# Side-chain changes in a minibinder designed against aminoglycoside phosphotransferase

The target was an aminoglycoside phosphotransferase from Micromonospora.

Target sequence: MASRHWDLGVEGNLVWRYFPEGRETIARLVADSFEYGTDDDLPPQVLDQFEYYTHVVGPLVYDHLGSRPLDPDLLRRFCAFCRELLAHADAHPGPVAWEIEYHLQMYALYDLDAPKVTEALRAADPELVRIIDQRWPGMAAESTE

Starting minibinder sequence: MSEMDKLIAVLDEILETMNLTRRQRKQVKILRRFIEKHKDEPENHESLEKHFKHLVDSILASQ

Backbone model:
Amino acid sequence: MASRHWDLGVEGNLVWRYFPEGRETIARLVADSFEYGTDDDLPPQVLDQFEYYTHVVGPLVYDHLGSRPLDPDLLRRFCAFCRELLAHADAHPGPVAWEIEYHLQMYALYDLDAPKVTEALRAADPELVRIIDQRWPGMAAESTE
Amino acid sequence: MSEMDKLIAVLDEILETMNLTRRQRKQVKILRRFIEKHKDEPENHESLEKHFKHLVDSILASQ
């Protein structure tokens, strides 16, 4: 993939940086958005931020967290990705921060109530799991009951 | 009954009456909690309504 510097949005830029496996997918999605444009002759739009999760983070990371053996590099990158997004949300309250919190819960962490997923994340980054527990009480704790 | 309480009520009905995949059921529960937490923030209601529509449309399309 050529060194493209499209501003993909806060979330898209981090997905591009942390998950190079998904860059070809992102490039195709962006190219398709230009090729189709809009049916209303509107200019092409930067993808909705949730698309980077559903097309890249989910397929790459989702099944892996519930499987064994775990890939420590992938888990480290996923945990760092989550931490950087949460740090950005804390530093920049507002609509973007709101969307980041929603997208993480809906598209990256929704399986955290499964014991295999919680075990994988806790082994990789126990501090991240503590942050999630404090920020969204009950998301992980419901899975331990 | 506030507008946000109406959205929550619809999500509760979806949970009770529709055949949802495991993933869809979790997503509805997450959105329900998110709306409940933020329903008293009028500046965020448009975003909450957008997320509600997106999830519900996705569920209906899968039927």

All structures and all effects on binding described here came from computation, and none was measured in an experiment.

1. The change H51→F, in helix 3 of the binder, left the design ranking about level with the starting sequence. H51 had made a hydrogen bond to the target's E99 and rested against its Y102. Phenylalanine could not form that bond, but it lay against the target's W98, E99 and Y102, and the binder's N44 gained a hydrogen bond to W98. The added contacts may have offset the lost polar one. The starting design remained the incumbent, the best design so far and the basis for the next variant.

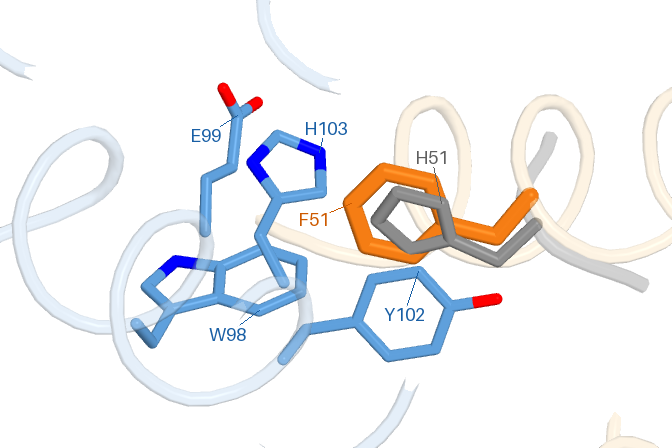
H51→F is shown with the old side chain in gray, the new one in orange, and the target's W98, E99, Y102 and H103 in blue. Dashes in these pictures mark polar contacts in a single prediction; the text goes by what most predictions agree on, which may be fewer bonds.

2. A variant combining R23→K and H51→K was predicted to bind more tightly. In helix 2 of the binder, K23 leaned on the target's Y110 as the arginine had. In helix 3, K51 replaced the histidine's hydrogen bond to the target's E99 with a salt bridge, kept the contact with Y102 and also reached W98. Lysine suits such a site, since its hydrocarbon stem can lie along aromatic rings while its charged tip meets a carboxylate. This was a plausible source of the gain, although neither change was tested alone. Both were carried forward in the new incumbent.

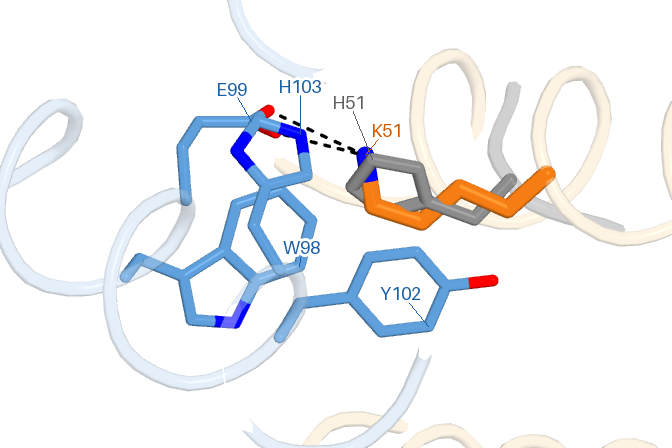
H51→K is shown beside the target's W98, E99, Y102 and H103.

3. With I30→Q in helix 2, the design ranked worse than the incumbent. The binder's I30 had been nestled among the target's Q105, M106, Y110 and M139, a largely nonpolar setting that suits a branched hydrocarbon side chain. The variant could not be placed reliably on the target, so the glutamine's contacts were unknown. A polar amide was probably a poor substitute here, because it would give up hydrogen bonds to water with no assurance of new partners.

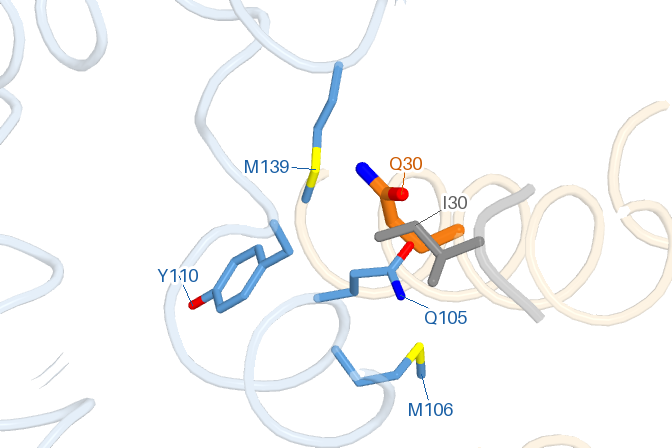
I30→Q is shown among the target's Q105, M106, Y110 and M139.

4. Making R33→E and F34→G together was expected to reduce affinity. In helix 2 of the incumbent, R33 only grazed the target's P137, whereas F34 lay against the rings of its W98 and Y102. No dependable binding geometry emerged for the variant. Glycine removed the aromatic side chain entirely and also tends to destabilize helices, which made it the likelier cause. The charge reversal at position 33 could still have contributed, as the two changes were not separated.

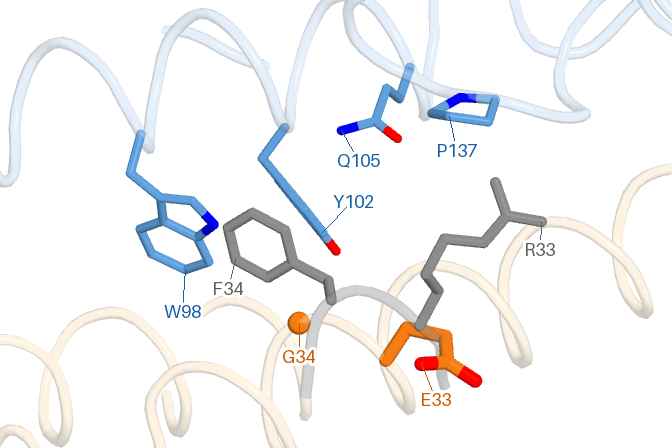
F34→G and R33→E are shown with the target's W98, Y102, Q105 and P137.

5. L48→F, in helix 3, made no appreciable difference to predicted binding. Both side chains touched the target's W98, but the neighbouring contacts shifted. The binder's F34 gained contact with the target's E101 and Q105, and its I30 met Y102 while leaving M139. The binder's Q27 also lost its hydrogen bond to the backbone of the target's M106. Position 48 apparently had room for an aromatic ring, with gains and losses elsewhere roughly cancelling. The incumbent kept its leucine.

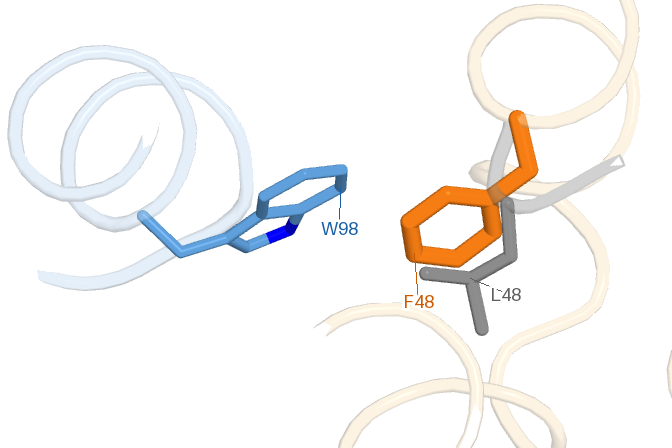
L48→F is shown next to the target's W98.

6. The pair Q27→N and H38→R, both in helix 2, gave a variant predicted to bind more weakly. The binder's Q27 had lain against the target's M106 and made a hydrogen bond to its backbone, while H38 had both touched and hydrogen-bonded to the target's W98. The variant's position on the target was uncertain. Asparagine, shorter than glutamine by a methylene group, may have fallen short of M106, and arginine may have been too long or too highly charged for the space beside W98. Either change, or both, could have been responsible.

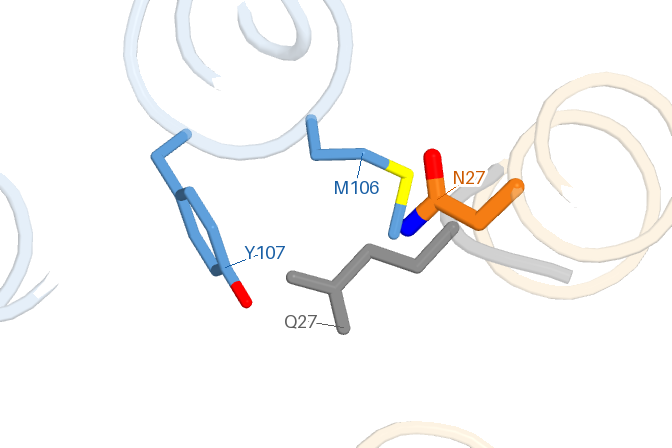
Q27→N is shown near the target's M106 and Y107.

7. After N19→D, in a loop of the binder, the ranking was essentially unchanged. Neither the asparagine nor the aspartate made lasting contact with the target, which fitted the tolerance of a new negative charge at this position. Nearby, the binder's R22 lost its salt bridge to the target's D113 at no evident cost, suggesting that this particular pairing was dispensable. The change was not retained.

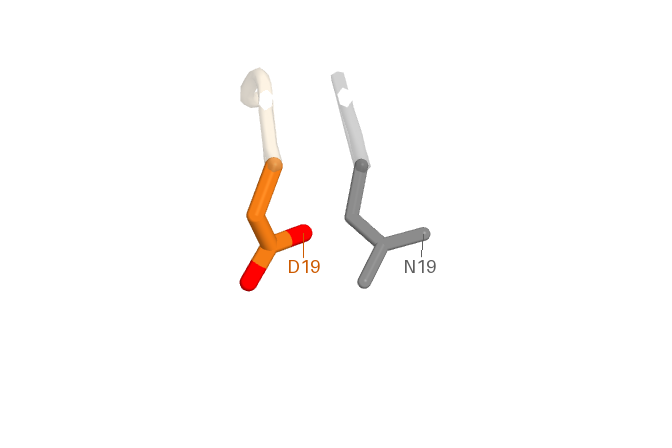
N19→D is shown with no target residue close enough to be drawn.

8. The single change Q27→Y ranked worse than the incumbent. Glutamine had fitted against the target's M106 while offering its amide to that residue's backbone. Tyrosine can also donate a hydrogen bond, but only from the far end of a large, rigid ring, and the variant yielded no trustworthy model of the complex. Because the backbone bond had been lost without penalty in variant 5, poor accommodation of the ring seemed a better explanation than loss of the bond alone.

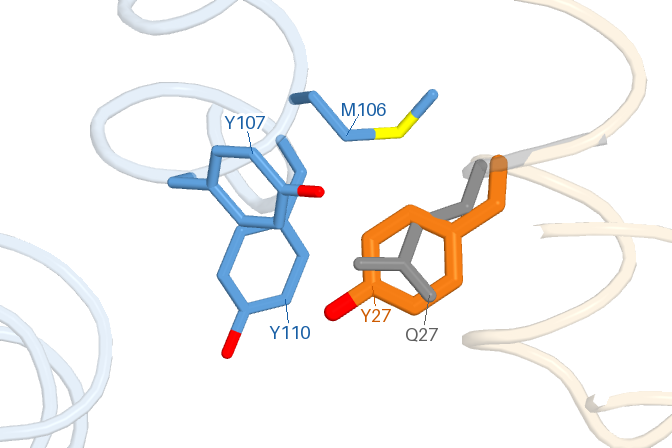
Q27→Y is shown with the target's M106, Y107 and Y110.

9. Weaker binding was predicted when R22→Y was combined with K51→Y. In the incumbent, R22 in helix 2 formed salt bridges with the target's loop residues D111 and D113. K51 in helix 3 formed one with the target's E99 while lying along W98 and Y102. The variant could not be positioned with confidence, but neutral tyrosines could not have kept any of these charge pairs. An aromatic ring at position 51 had been tolerated in place of histidine in variant 1, so the loss of positive charge facing an acidic surface was a reasonable explanation. The share due to each position was unresolved.

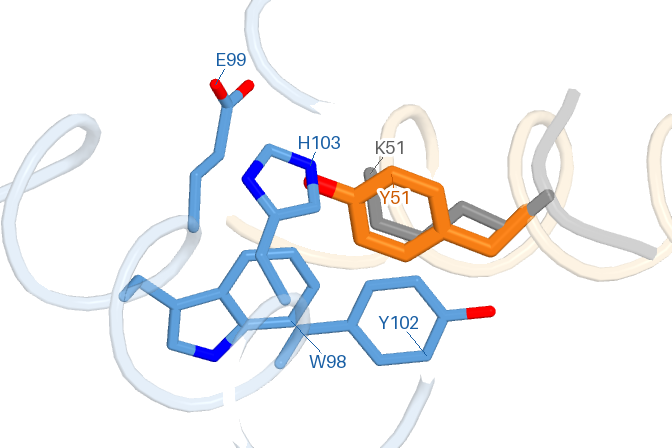
K51→Y is shown beside the target's W98, E99, Y102 and H103.

10. Shortening a side chain in helix 3 through N44→S was expected to leave affinity much as it was. The binder's N44 had touched the target's W98, and the serine did the same. Either small polar residue could evidently occupy this spot next to the tryptophan, which suggested that the asparagine's amide was not essential. The incumbent was kept.

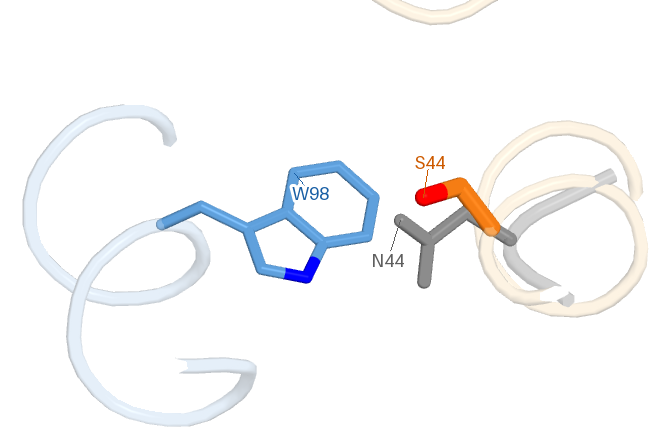
N44→S is shown next to the target's W98.

11. Q27→F was expected to lower affinity. Phenylalanine could not reproduce the glutamine's hydrogen bond to the backbone of the target's M106, and although it might in principle pair well with a methionine side chain, no reliable arrangement of the complex was found. The result matched that for tyrosine and was consistent with the paired variant containing asparagine. The site seemed to favor the length and flexibility of glutamine over greater hydrophobic bulk.

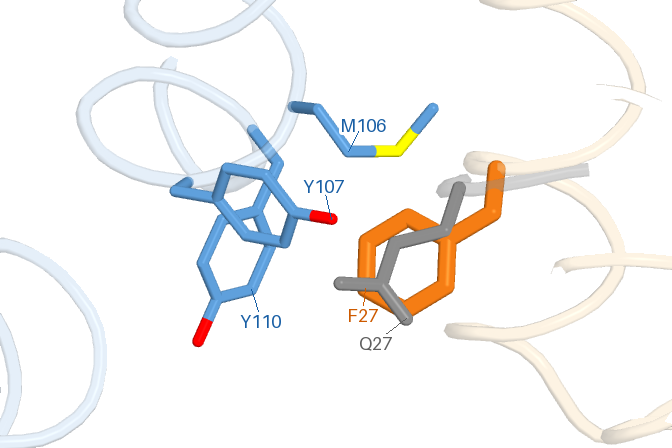
Q27→F is shown with the target's M106, Y107 and Y110.

12. The variant carrying K26→F in helix 2 ranked worse. The binder's K26 had formed salt bridges with the target's D111 and D113 and had lain against the latter. Where the variant would sit on the target was unclear. Phenylalanine removed a positive charge and would have presented a nonpolar ring to a pair of carboxylates, a likely mismatch. Since this change was made alone, it gave more direct support than variant 9 for a basic side chain opposite the acidic loop.

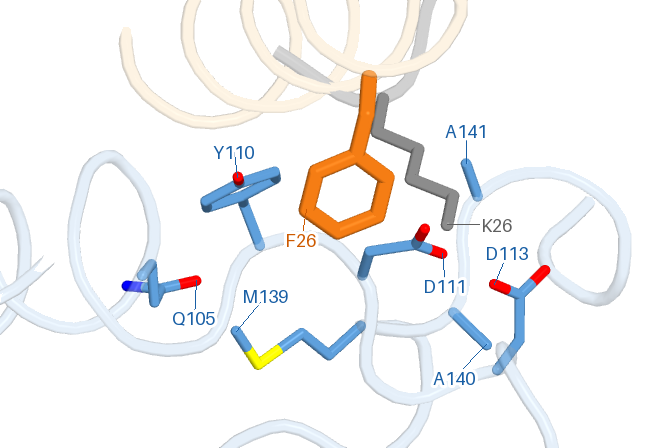
K26→F is shown near the target's Y110, D111, D113 and M139.

13. With H38→L in helix 2, the design was predicted to bind much more tightly. Leucine gave up the histidine's hydrogen bond to the target's W98 but stayed in contact with that residue. Further along the helix, the binder's K26 gained a hydrogen bond to the backbone of the target's Y110, and its R33 gained one to Q105. The binder's I30 moved into contact with the target's Y102 and away from Y110 and M139. A compact nonpolar side chain may have fitted the tryptophan better and let the whole helix settle differently. Leucine also favors helical structure more than histidine does. This variant became the incumbent.

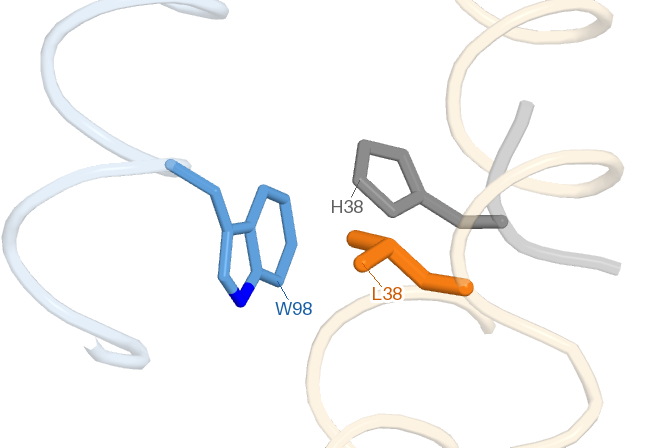
H38→L is shown next to the target's W98.

14. L60→E, near the end of helix 3, was expected to enhance affinity. Neither leucine nor glutamate at this position touched the target consistently, so the contacts did not explain the improvement. An indirect effect on the binder's own structure or surface polarity was possible, but remained conjecture. The glutamate was carried forward in the new incumbent.

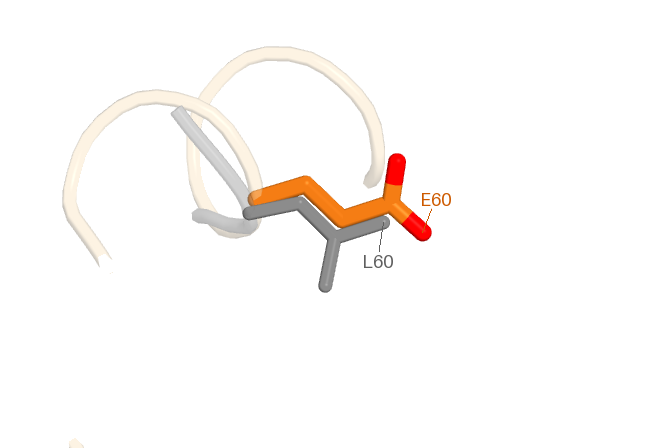
L60→E is shown with no target residue near enough to appear.

15. The change L48→M in helix 3 ranked far worse than the incumbent. Methionine touched the target's W98 just as leucine had, and the contacts gave no account of so large a drop. Phenylalanine had been tolerated here in an earlier incumbent, so hydrophobic character alone did not appear to be enough. One possibility was that a branched or ring-shaped side chain supported this part of the interface more firmly than the flexible, unbranched methionine.

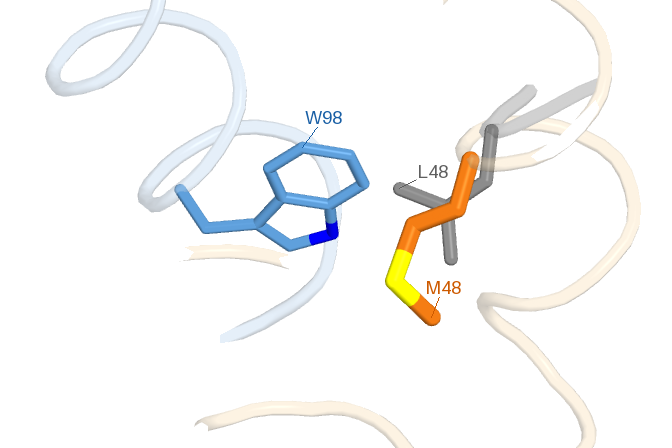
L48→M is shown next to the target's W98.

16. Enlarging a side chain in helix 2 through L38→F led to a prediction of weaker binding. Both residues contacted the target's W98, so no lost partner accounted for the difference. Leucine had now ranked above both histidine and phenylalanine at this position, and arginine had appeared only in an unfavorable pair. The pattern suggested that the site preferred a moderately sized aliphatic group, and that placing a ring beside tryptophan did not by itself ensure a good fit. L38 was retained.

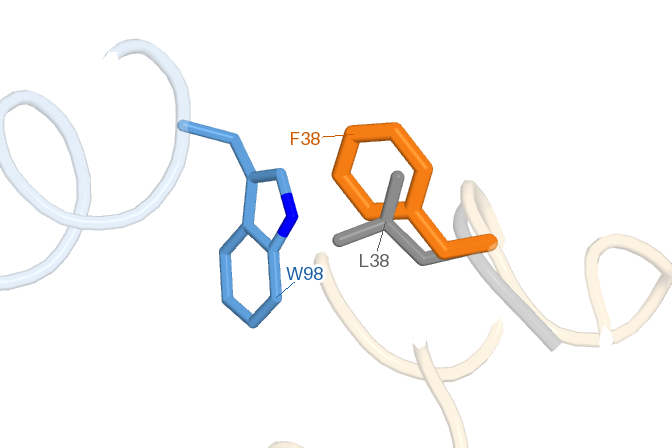
L38→F is shown next to the target's W98.

17. Together, R22→E and K51→E were expected to reduce affinity greatly. The binder's R22 had formed salt bridges with the target's D111 and D113, whereas E22 made no sustained contact. K51 had lain along the target's W98, E99 and Y102. E51 kept Y102 but left the other two, touching and hydrogen-bonding to H103 instead. The binder's K50 gained contact with the target's D48 and its H54 formed a hydrogen bond to Y107, while its K26 lost the bond to the backbone of Y110. Both changes put negative charge near acidic target residues, so repulsion probably outweighed the new contacts, although the effect could not be divided between them. The incumbent stood.

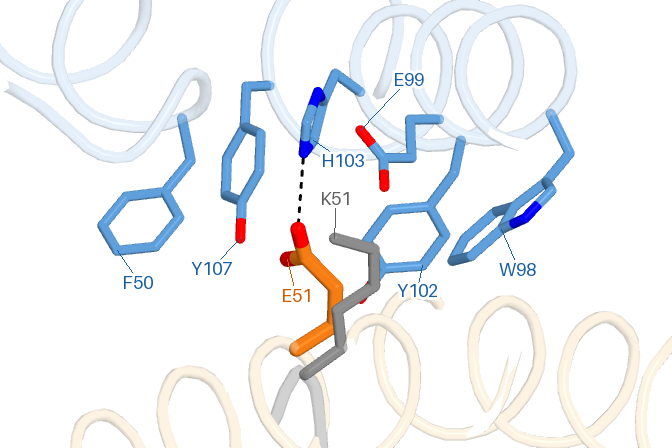
K51→E is shown with the target's F50, W98, E99, Y102, H103 and Y107.

The best design overall was variant 14, which carried R23→K, H38→L, H51→K and L60→E. It ranked far better than the starting design, and its interface was predicted with confidence.

Final minibinder sequence: MSEMDKLIAVLDEILETMNLTRKQRKQVKILRRFIEKLKDEPENHESLEKKFKHLVDSIEASQ

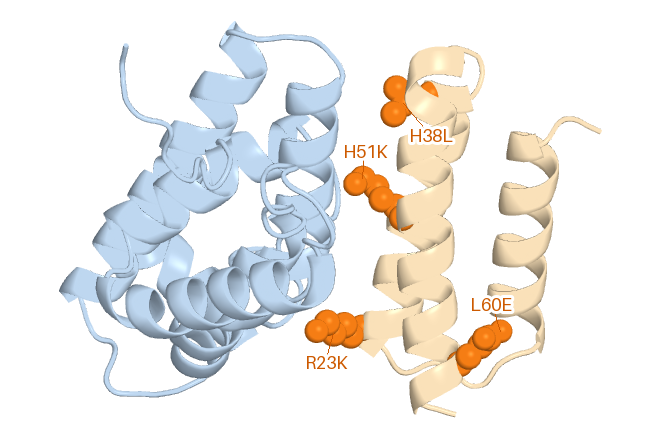
The final complex is shown with the target in pale blue, the binder in pale orange, and the side chains that differ from the start as orange spheres.

The predictions favored a binder that covered the target's helical patch of W98, Y102 and M106 with well-fitted nonpolar side chains from helices 2 and 3. On the binder, this meant isoleucine at position 30, leucine at 38, and leucine or possibly phenylalanine at 48. F34 also lay on this patch, though it was changed only as part of a pair, and L31 and L55 contributed contacts that were never tested. Glutamine was preferred at position 27, against the target's M106, while position 44 accepted either asparagine or serine.

Around this core, the predictions favored positive charge facing the target's acidic residues. The clearest case was the binder's K26 opposite the D111 and D113 loop, and paired changes pointed the same way for R22 at that loop and K51 near the target's E99. Glutamate was favored over leucine at binder position 60, for reasons the interface did not reveal. The choices to avoid on the binder, according to these predictions, were aromatic rings at positions 26, 27 and 38, glutamine at 30, methionine at 48, glycine at 34 together with glutamate at 33, and the joint replacement of the basic residues at 22 and 51, especially by acidic ones.